# Shaping a helical minibinder against the toxin ParE

The target is ParE, the toxin of a bacterial toxin–antitoxin pair, here from the Terrabacteria group: MFIRITPLALVDLQDIKKYIFAELQNQAAAENTLRKIIAAYKKLADVPFLGSSLATKIDVPTDYRFLISGAYLIFYKIEDRYISISRIIYGKRDYAKILFGELA

The starting design is a 77-residue minibinder: NKEEEERRETMKLIAKLAFILSNAENYSAEEIEKVAKEGRRIFKNFKLSPKEKRILIILLAMAYYVIDKKLEEEKAQ

Folding the sequences together gives this model.
Amino acid sequence: MFIRITPLALVDLQDIKKYIFAELQNQAAAENTLRKIIAAYKKLADVPFLGSSLATKIDVPTDYRFLISGAYLIFYKIEDRYISISRIIYGKRDYAKILFGELA
Amino acid sequence: NKEEEERRETMKLIAKLAFILSNAENYSAEEIEKVAKEGRRIFKNFKLSPKEKRILIILLAMAYYVIDKKLEEEKAQ
Repeated sequence: MFIRITPLALVDLQDIKKYIFAELQNQAAAENTLRKIIAAYKKLADVPFLGSSLATKIDVPTDYRFLISGAYLIFYKIEDRYISISRIIYGKRDYAKILFGELA
Repeated sequence: NKEEEERRETMKLIAKLAFILSNAENYSAEEIEKVAKEGRRIFKNFKLSPKEKRILIILLAMAYYVIDKKLEEEKAQ
């Protein structure tokens, strides 16, 4: 299957890179972290069900799945010919800032 | 009107979840789950927009991730 990254997930990756660079002041460390996240979700092309079902995990009707890679949650959907990477969220961020952009 | 009240309640729950998760070190797993259960009720029973559904799904997923992490930490002690 093919991997597709949504515009919002691409922005999520860019924000993660910026945050890590600001914290570590080390471009190589930031790039290495992004490389690990990307390698993690690329496995879904061969193993689409590697992540967990959110419908089962949180008992609500949804077709979202998620994969944990270190401190990052990778949200995705299995579509006809694509694995759609929907969001990539760092577990210790200010969720209000991230989520209000979608409502506005 | 019922639709406006449901929208207002949904937005209050979203803000509450986002606040609790941003300050998760100050809350127990039980306290977080209580709010998460309210979010699941809203998801199942209210007419939500596609954006509201996506936001609430992400918040609920993160809430249960945090709950699981806190319970694992309690077992390690």

The site on ParE has a largely hydrophobic strand surface that includes Ile68, Leu73, Phe75 and Ile89, with Arg87 alongside. It also takes in a helix and loop running from Leu54 to Tyr64, and a C-terminal helical stretch from Tyr95 to Leu103. The binder meets these with three helices.

All structures and binding outcomes here come from computed models of the complex, and none is measured. Each candidate adds one mutation to the parent, the best design so far, and is compared with it.

## Helix 3 and the target's loop

The first candidate, p.Ile57Val, shortens a helix 3 side chain that rests against ParE's Thr62 and Tyr64. It outperforms the starting design in silico and becomes the parent. Valine keeps the same partners with one carbon fewer, so the contacts do not explain the gain, though a smaller branched residue may fit the loop more easily.

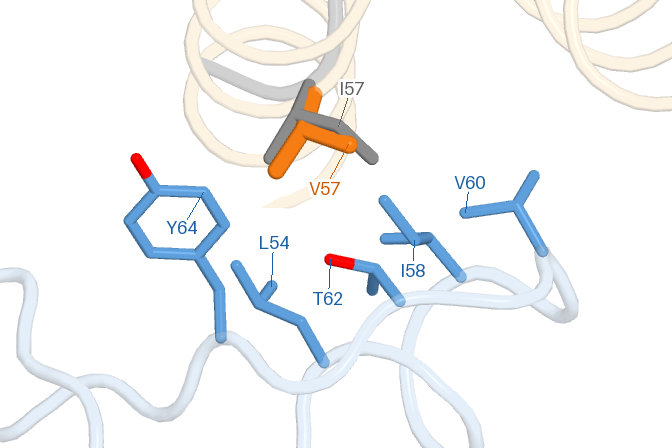
The p.Ile57Val site near ParE's Thr62 and Tyr64, with the old side chain in gray, the new one in orange and target residues in blue. In every panel, a dashed line is a polar contact in that particular model; a bond that most other predictions lack is treated as absent in the text.

## Around ParE's C-terminal helix

On helix 1, p.Ile14Met replaces a residue that only grazes the target's Leu103. The mutation is predicted to be harmless but no real help, and the parent stays. Methionine reaches ParE's Phe100 while binder Leu60 loses touch with target Ile58, perhaps an even trade.

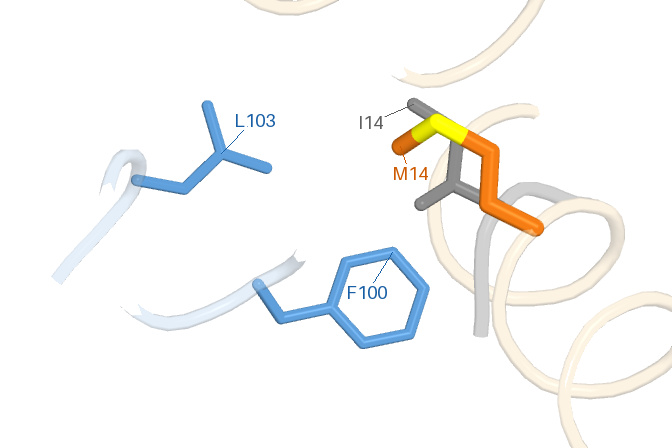
The p.Ile14Met site with ParE's Phe100 and Leu103.

Further along helix 1, p.Leu21Ser changes a leucine that lies against ParE's Tyr95. Computed binding goes up sharply, and the parent now carries p.Ile57Val/p.Leu21Ser. Serine itself merely brushes target Ala96, but the surroundings adjust: binder Ile14 gains target Phe100 and binder Lys51 gains target Leu103, while some other helix 3 contacts drop away. Removing bulk may let helix 1 settle better against ParE's C-terminal helix.

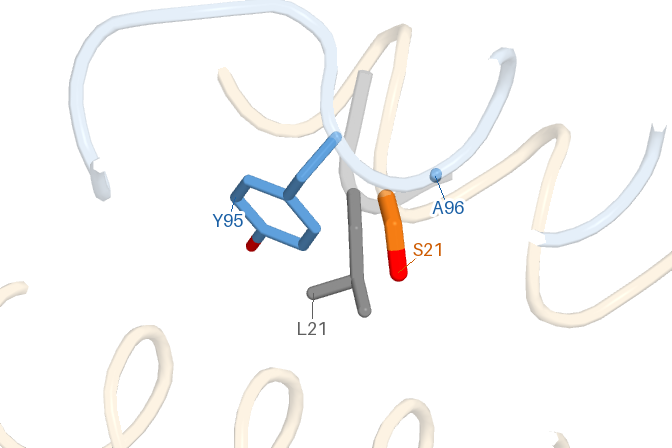
The p.Leu21Ser site with ParE's Tyr95 and Ala96.

In helix 3, p.Ile55Met alters a residue nestled among the target's Leu99, Glu102 and Leu103. The change is predicted to destabilize the complex severely. Methionine misses Leu103, and binder Ile14 and Ala15 both come away from target Phe100. The compact, branched isoleucine probably holds the end of ParE where helix 1 can also reach it.

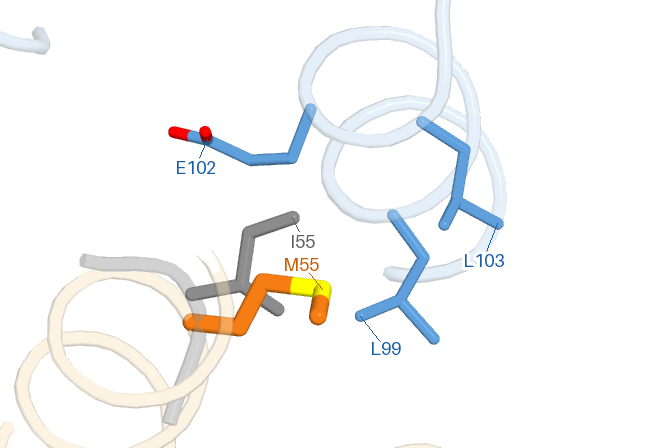
The p.Ile55Met site with ParE's Leu99, Glu102 and Leu103.

Next, p.Ile14Met is tried on the current parent, where Ile14 touches both Phe100 and Leu103 of ParE. This candidate underperforms badly in silico. Methionine retains only Phe100. A swap that was neutral earlier may be costly now because isoleucine already supplies that contact, leaving little to gain and Leu103 to lose.

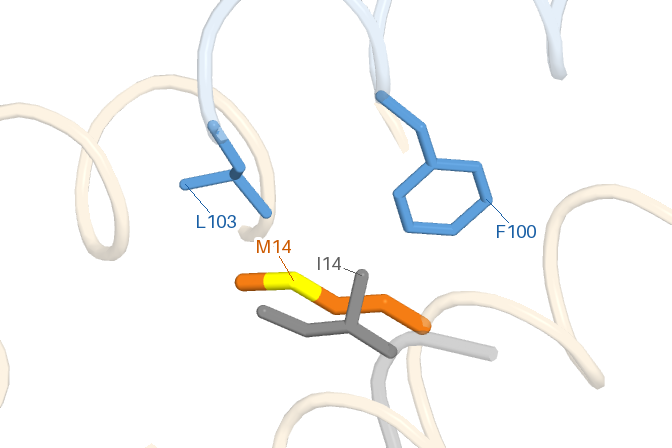
The p.Ile14Met site in the Ser21 parent, with ParE's Phe100 and Leu103.

## Over the strands

With p.Tyr65Asn, a small amide replaces a helix 3 ring that covers ParE's Ile68 and Leu73. Computed binding falls steeply. Asparagine only skims Ile68, and binder Met62 loses target Phe75. The new side chain seems too short and polar to shield this greasy patch from water.

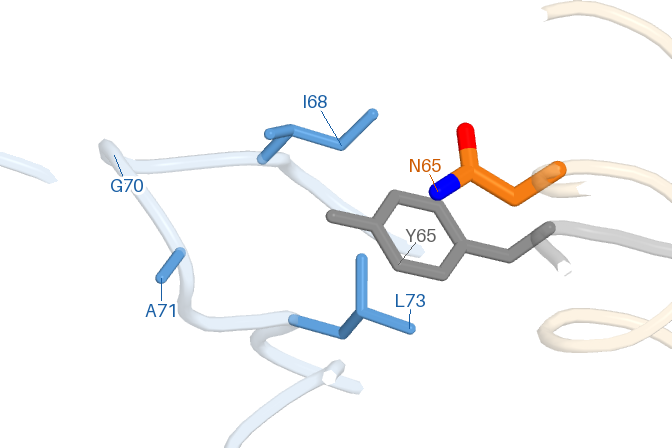
The p.Tyr65Asn site with ParE's Ile68 and Leu73.

One turn away, p.Met62Lys changes a residue that spans the target's Leu73, Phe75, Ile89 and Tyr95. It is predicted to be highly damaging. Lysine leaves that cluster, lying against ParE's Gly91 and hydrogen bonding to the backbone of its Arg93. Burying a charge is expensive, which likely steers the side chain away, and the new bond apparently cannot repay the lost packing.

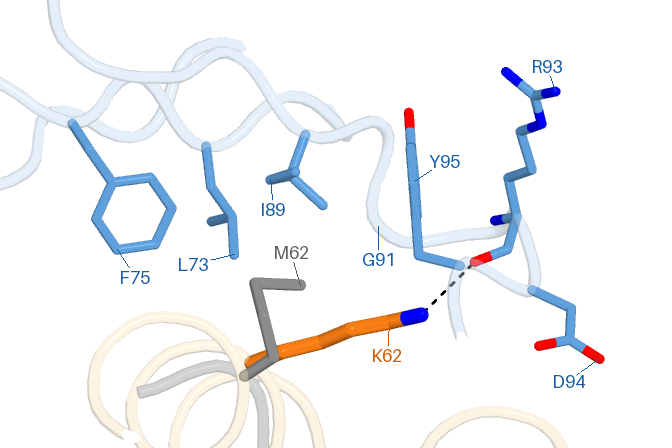
The p.Met62Lys site with ParE's Leu73, Phe75, Ile89, Gly91, Arg93 and Tyr95.

## The charged rim

On helix 2, p.Lys44Ile replaces a lysine that forms a salt bridge with ParE's Asp59, hydrogen bonds to that residue's backbone and leans on the neighbouring Val60. The mutation is predicted to be very harmful. Isoleucine makes only glancing contact with target Asp59 and Pro61. Lysine presumably suits this loop because it combines a long nonpolar stem with a positive tip.

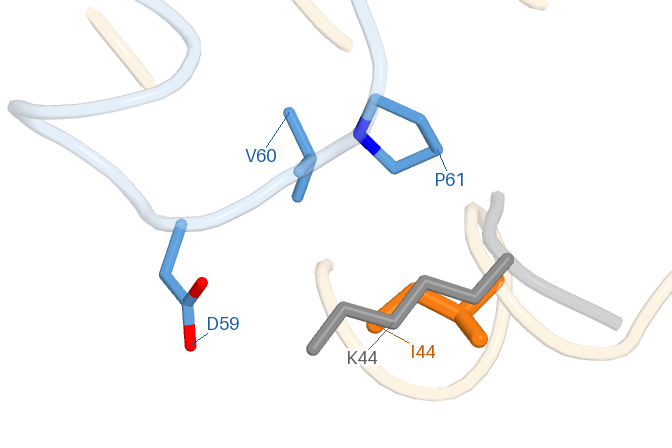
The p.Lys44Ile site with ParE's Asp59, Val60 and Pro61.

Candidate p.Asp68Tyr puts an aromatic ring where a helix 3 aspartate pairs with the target's Lys57. Computed binding goes down a long way. Tyrosine finds no lasting partner, and binder Arg40 loses its hydrogen bond to the backbone of target Ile58. Charge pairing appears more useful than extra surface at this edge.

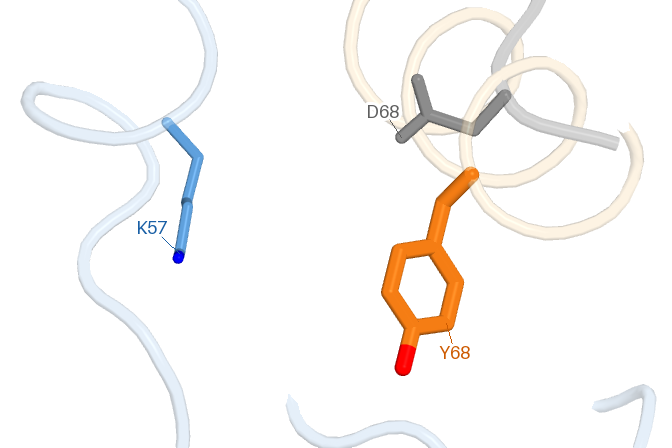
The p.Asp68Tyr site with ParE's Lys57.

## Near ParE's Tyr95 and Ala96

Back on helix 1, p.Ala18Tyr enlarges a residue tucked against the target's Ala96 and Phe100. The candidate underperforms the parent by a wide margin in silico. Tyrosine keeps both partners, but its binder neighbours suffer: Ile14 loses target Leu103, Ala15 loses target Phe100, and Ser22 loses its hydrogen bond to target Asp94. The ring probably wedges the helices apart.

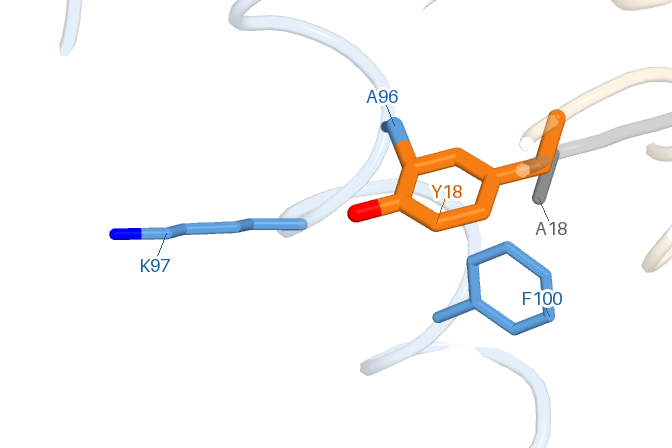
The p.Ala18Tyr site with ParE's Ala96, Lys97 and Phe100.

Mutation p.Met62Leu revisits the methionine lying across ParE's Leu73, Phe75, Ile89 and Tyr95. It is predicted to destabilize the complex strongly. Leucine holds on to all but Phe75, while binder Ile58 parts from target Ile89. Taken with the lysine result, this suggests that the position needs both nonpolar character and the reach of an unbranched chain.

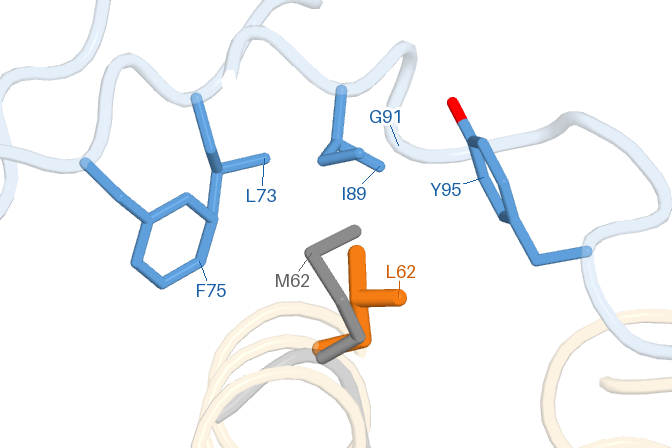
The p.Met62Leu site with ParE's Leu73, Phe75, Ile89 and Tyr95.

With p.Ser21Asp, a negative charge goes where serine lightly touches the target's Ala96. Computed binding drops markedly. Aspartate has no consistent contact with ParE, and binder Ala18 loses target Phe100. Since serine beats both leucine and aspartate, a small, neutral residue seems to fit best.

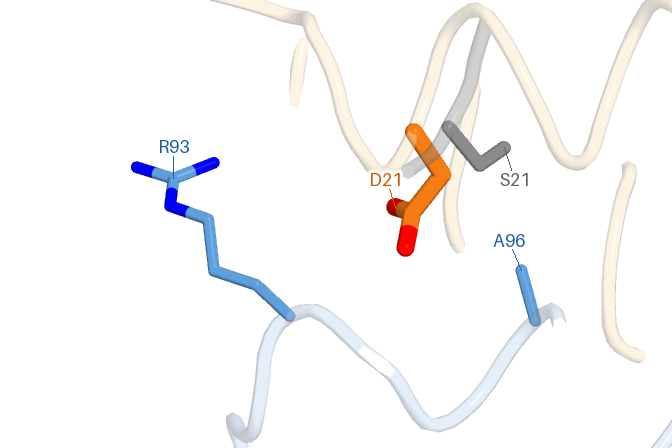
The p.Ser21Asp site with ParE's Arg93 and Ala96.

## Along the face of helix 3

Candidate p.Ala61Met lengthens a side chain whose methyl group meets ParE's Leu54 and Phe75. It is predicted to be very damaging. Methionine keeps these partners and adds the target's Tyr64, Arg65 and Phe66, yet binder Ser22, Lys44 and Ile58 each lose an interaction. Making room for it may disturb the seating of all three helices, so more local contact need not mean a better interface.

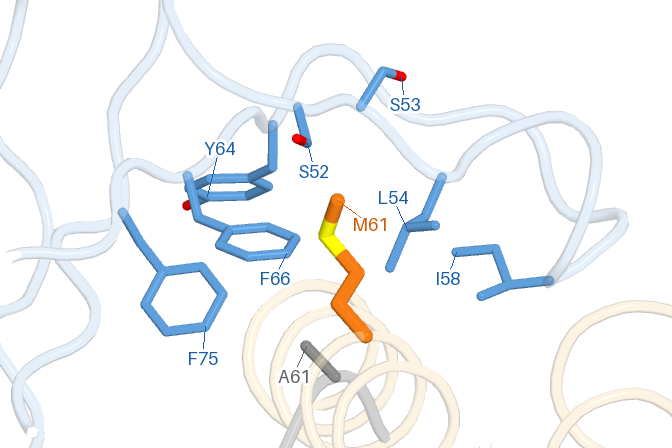
The p.Ala61Met site with ParE's Leu54, Tyr64, Phe66 and Phe75.

Mutation p.Arg54Trp replaces a binder arginine that sits close to another positive charge, ParE's Arg87. The candidate underperforms heavily in silico. Tryptophan lies against target Phe75 and Arg87, but the binder shifts position, and its Ile14 and Ala18 lose contacts with ParE's C-terminal helix. The cost of housing the large ring likely outweighs any relief from charge repulsion.

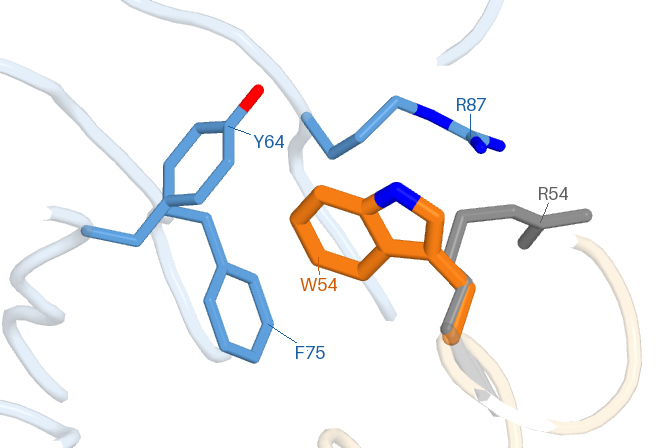
The p.Arg54Trp site with ParE's Tyr64, Phe75 and Arg87, with the old binder overlaid on the new pose.

With p.Ala61Leu, a branched side chain takes the place of the alanine facing the target's Leu54 and Phe75. The change is predicted to be severely harmful. The modelled binder has no reliable placement, so there are no new contacts to interpret. Together with methionine, the result points to a space too tight for a large residue.

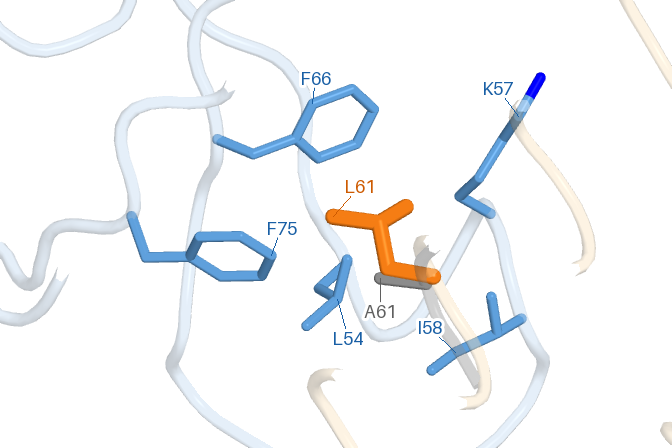
The p.Ala61Leu site with ParE's Leu54, Phe66 and Phe75.

Candidate p.Tyr65His swaps the tyrosine over ParE's Ile68 and Leu73 for a smaller, more polar ring. Computed binding goes down, though less steeply than with asparagine. Histidine scarcely reaches Ile68, and binder Met62 loses target Leu73. A ring may preserve some of tyrosine's shape, but this one apparently covers too little of the patch.

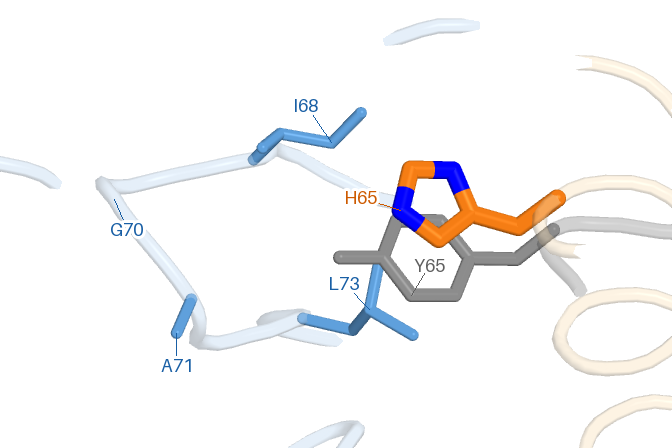
The p.Tyr65His site with ParE's Ile68 and Leu73.

## The whole interface

The best design is p.Ile57Val/p.Leu21Ser, which far outperforms the start in silico and has a confidently predicted interface. Its sequence is: NKEEEERRETMKLIAKLAFISSNAENYSAEEIEKVAKEGRRIFKNFKLSPKEKRILVILLAMAYYVIDKKLEEEKAQ

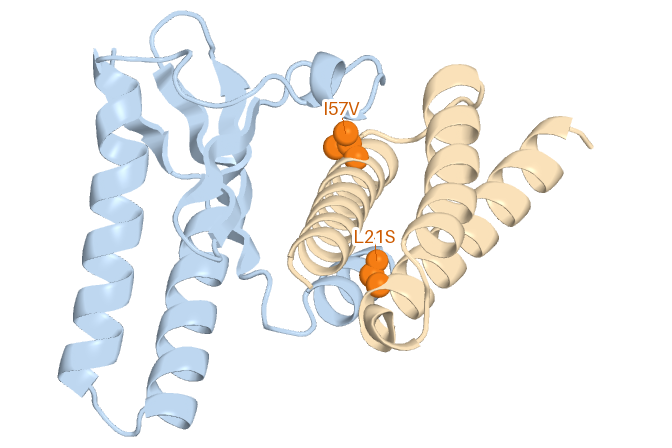
The final complex, with ParE in pale blue, the binder in pale orange and the binder's Val57 and Ser21 side chains as orange spheres.

The predictions favor a hydrophobic helix 3 with closely matched shapes. On the binder, that means flexible Met62 and broad, aromatic Tyr65 over ParE's strands, branched Ile55 against its C-terminal helix, and compact Val57 beside its loop. Helix 1 fares best with branched Ile14, tiny Ala18 and small, neutral Ser21. At the rim, the models favor complementary charges, with binder Lys44 and Arg40 meeting target Asp59, and binder Asp68 meeting target Lys57.

The same predictions argue against bulk at binder positions 18 and 61, tryptophan at 54, a buried charge at 62, an acid at 21, smaller polar residues at 65, and trading the rim's salt bridges for hydrophobic surface. Even conservative swaps at 14, 55 and 62 can be costly. Both predicted gains come from making a side chain smaller, which suggests that ParE rewards a binder whose helices have room to settle against it.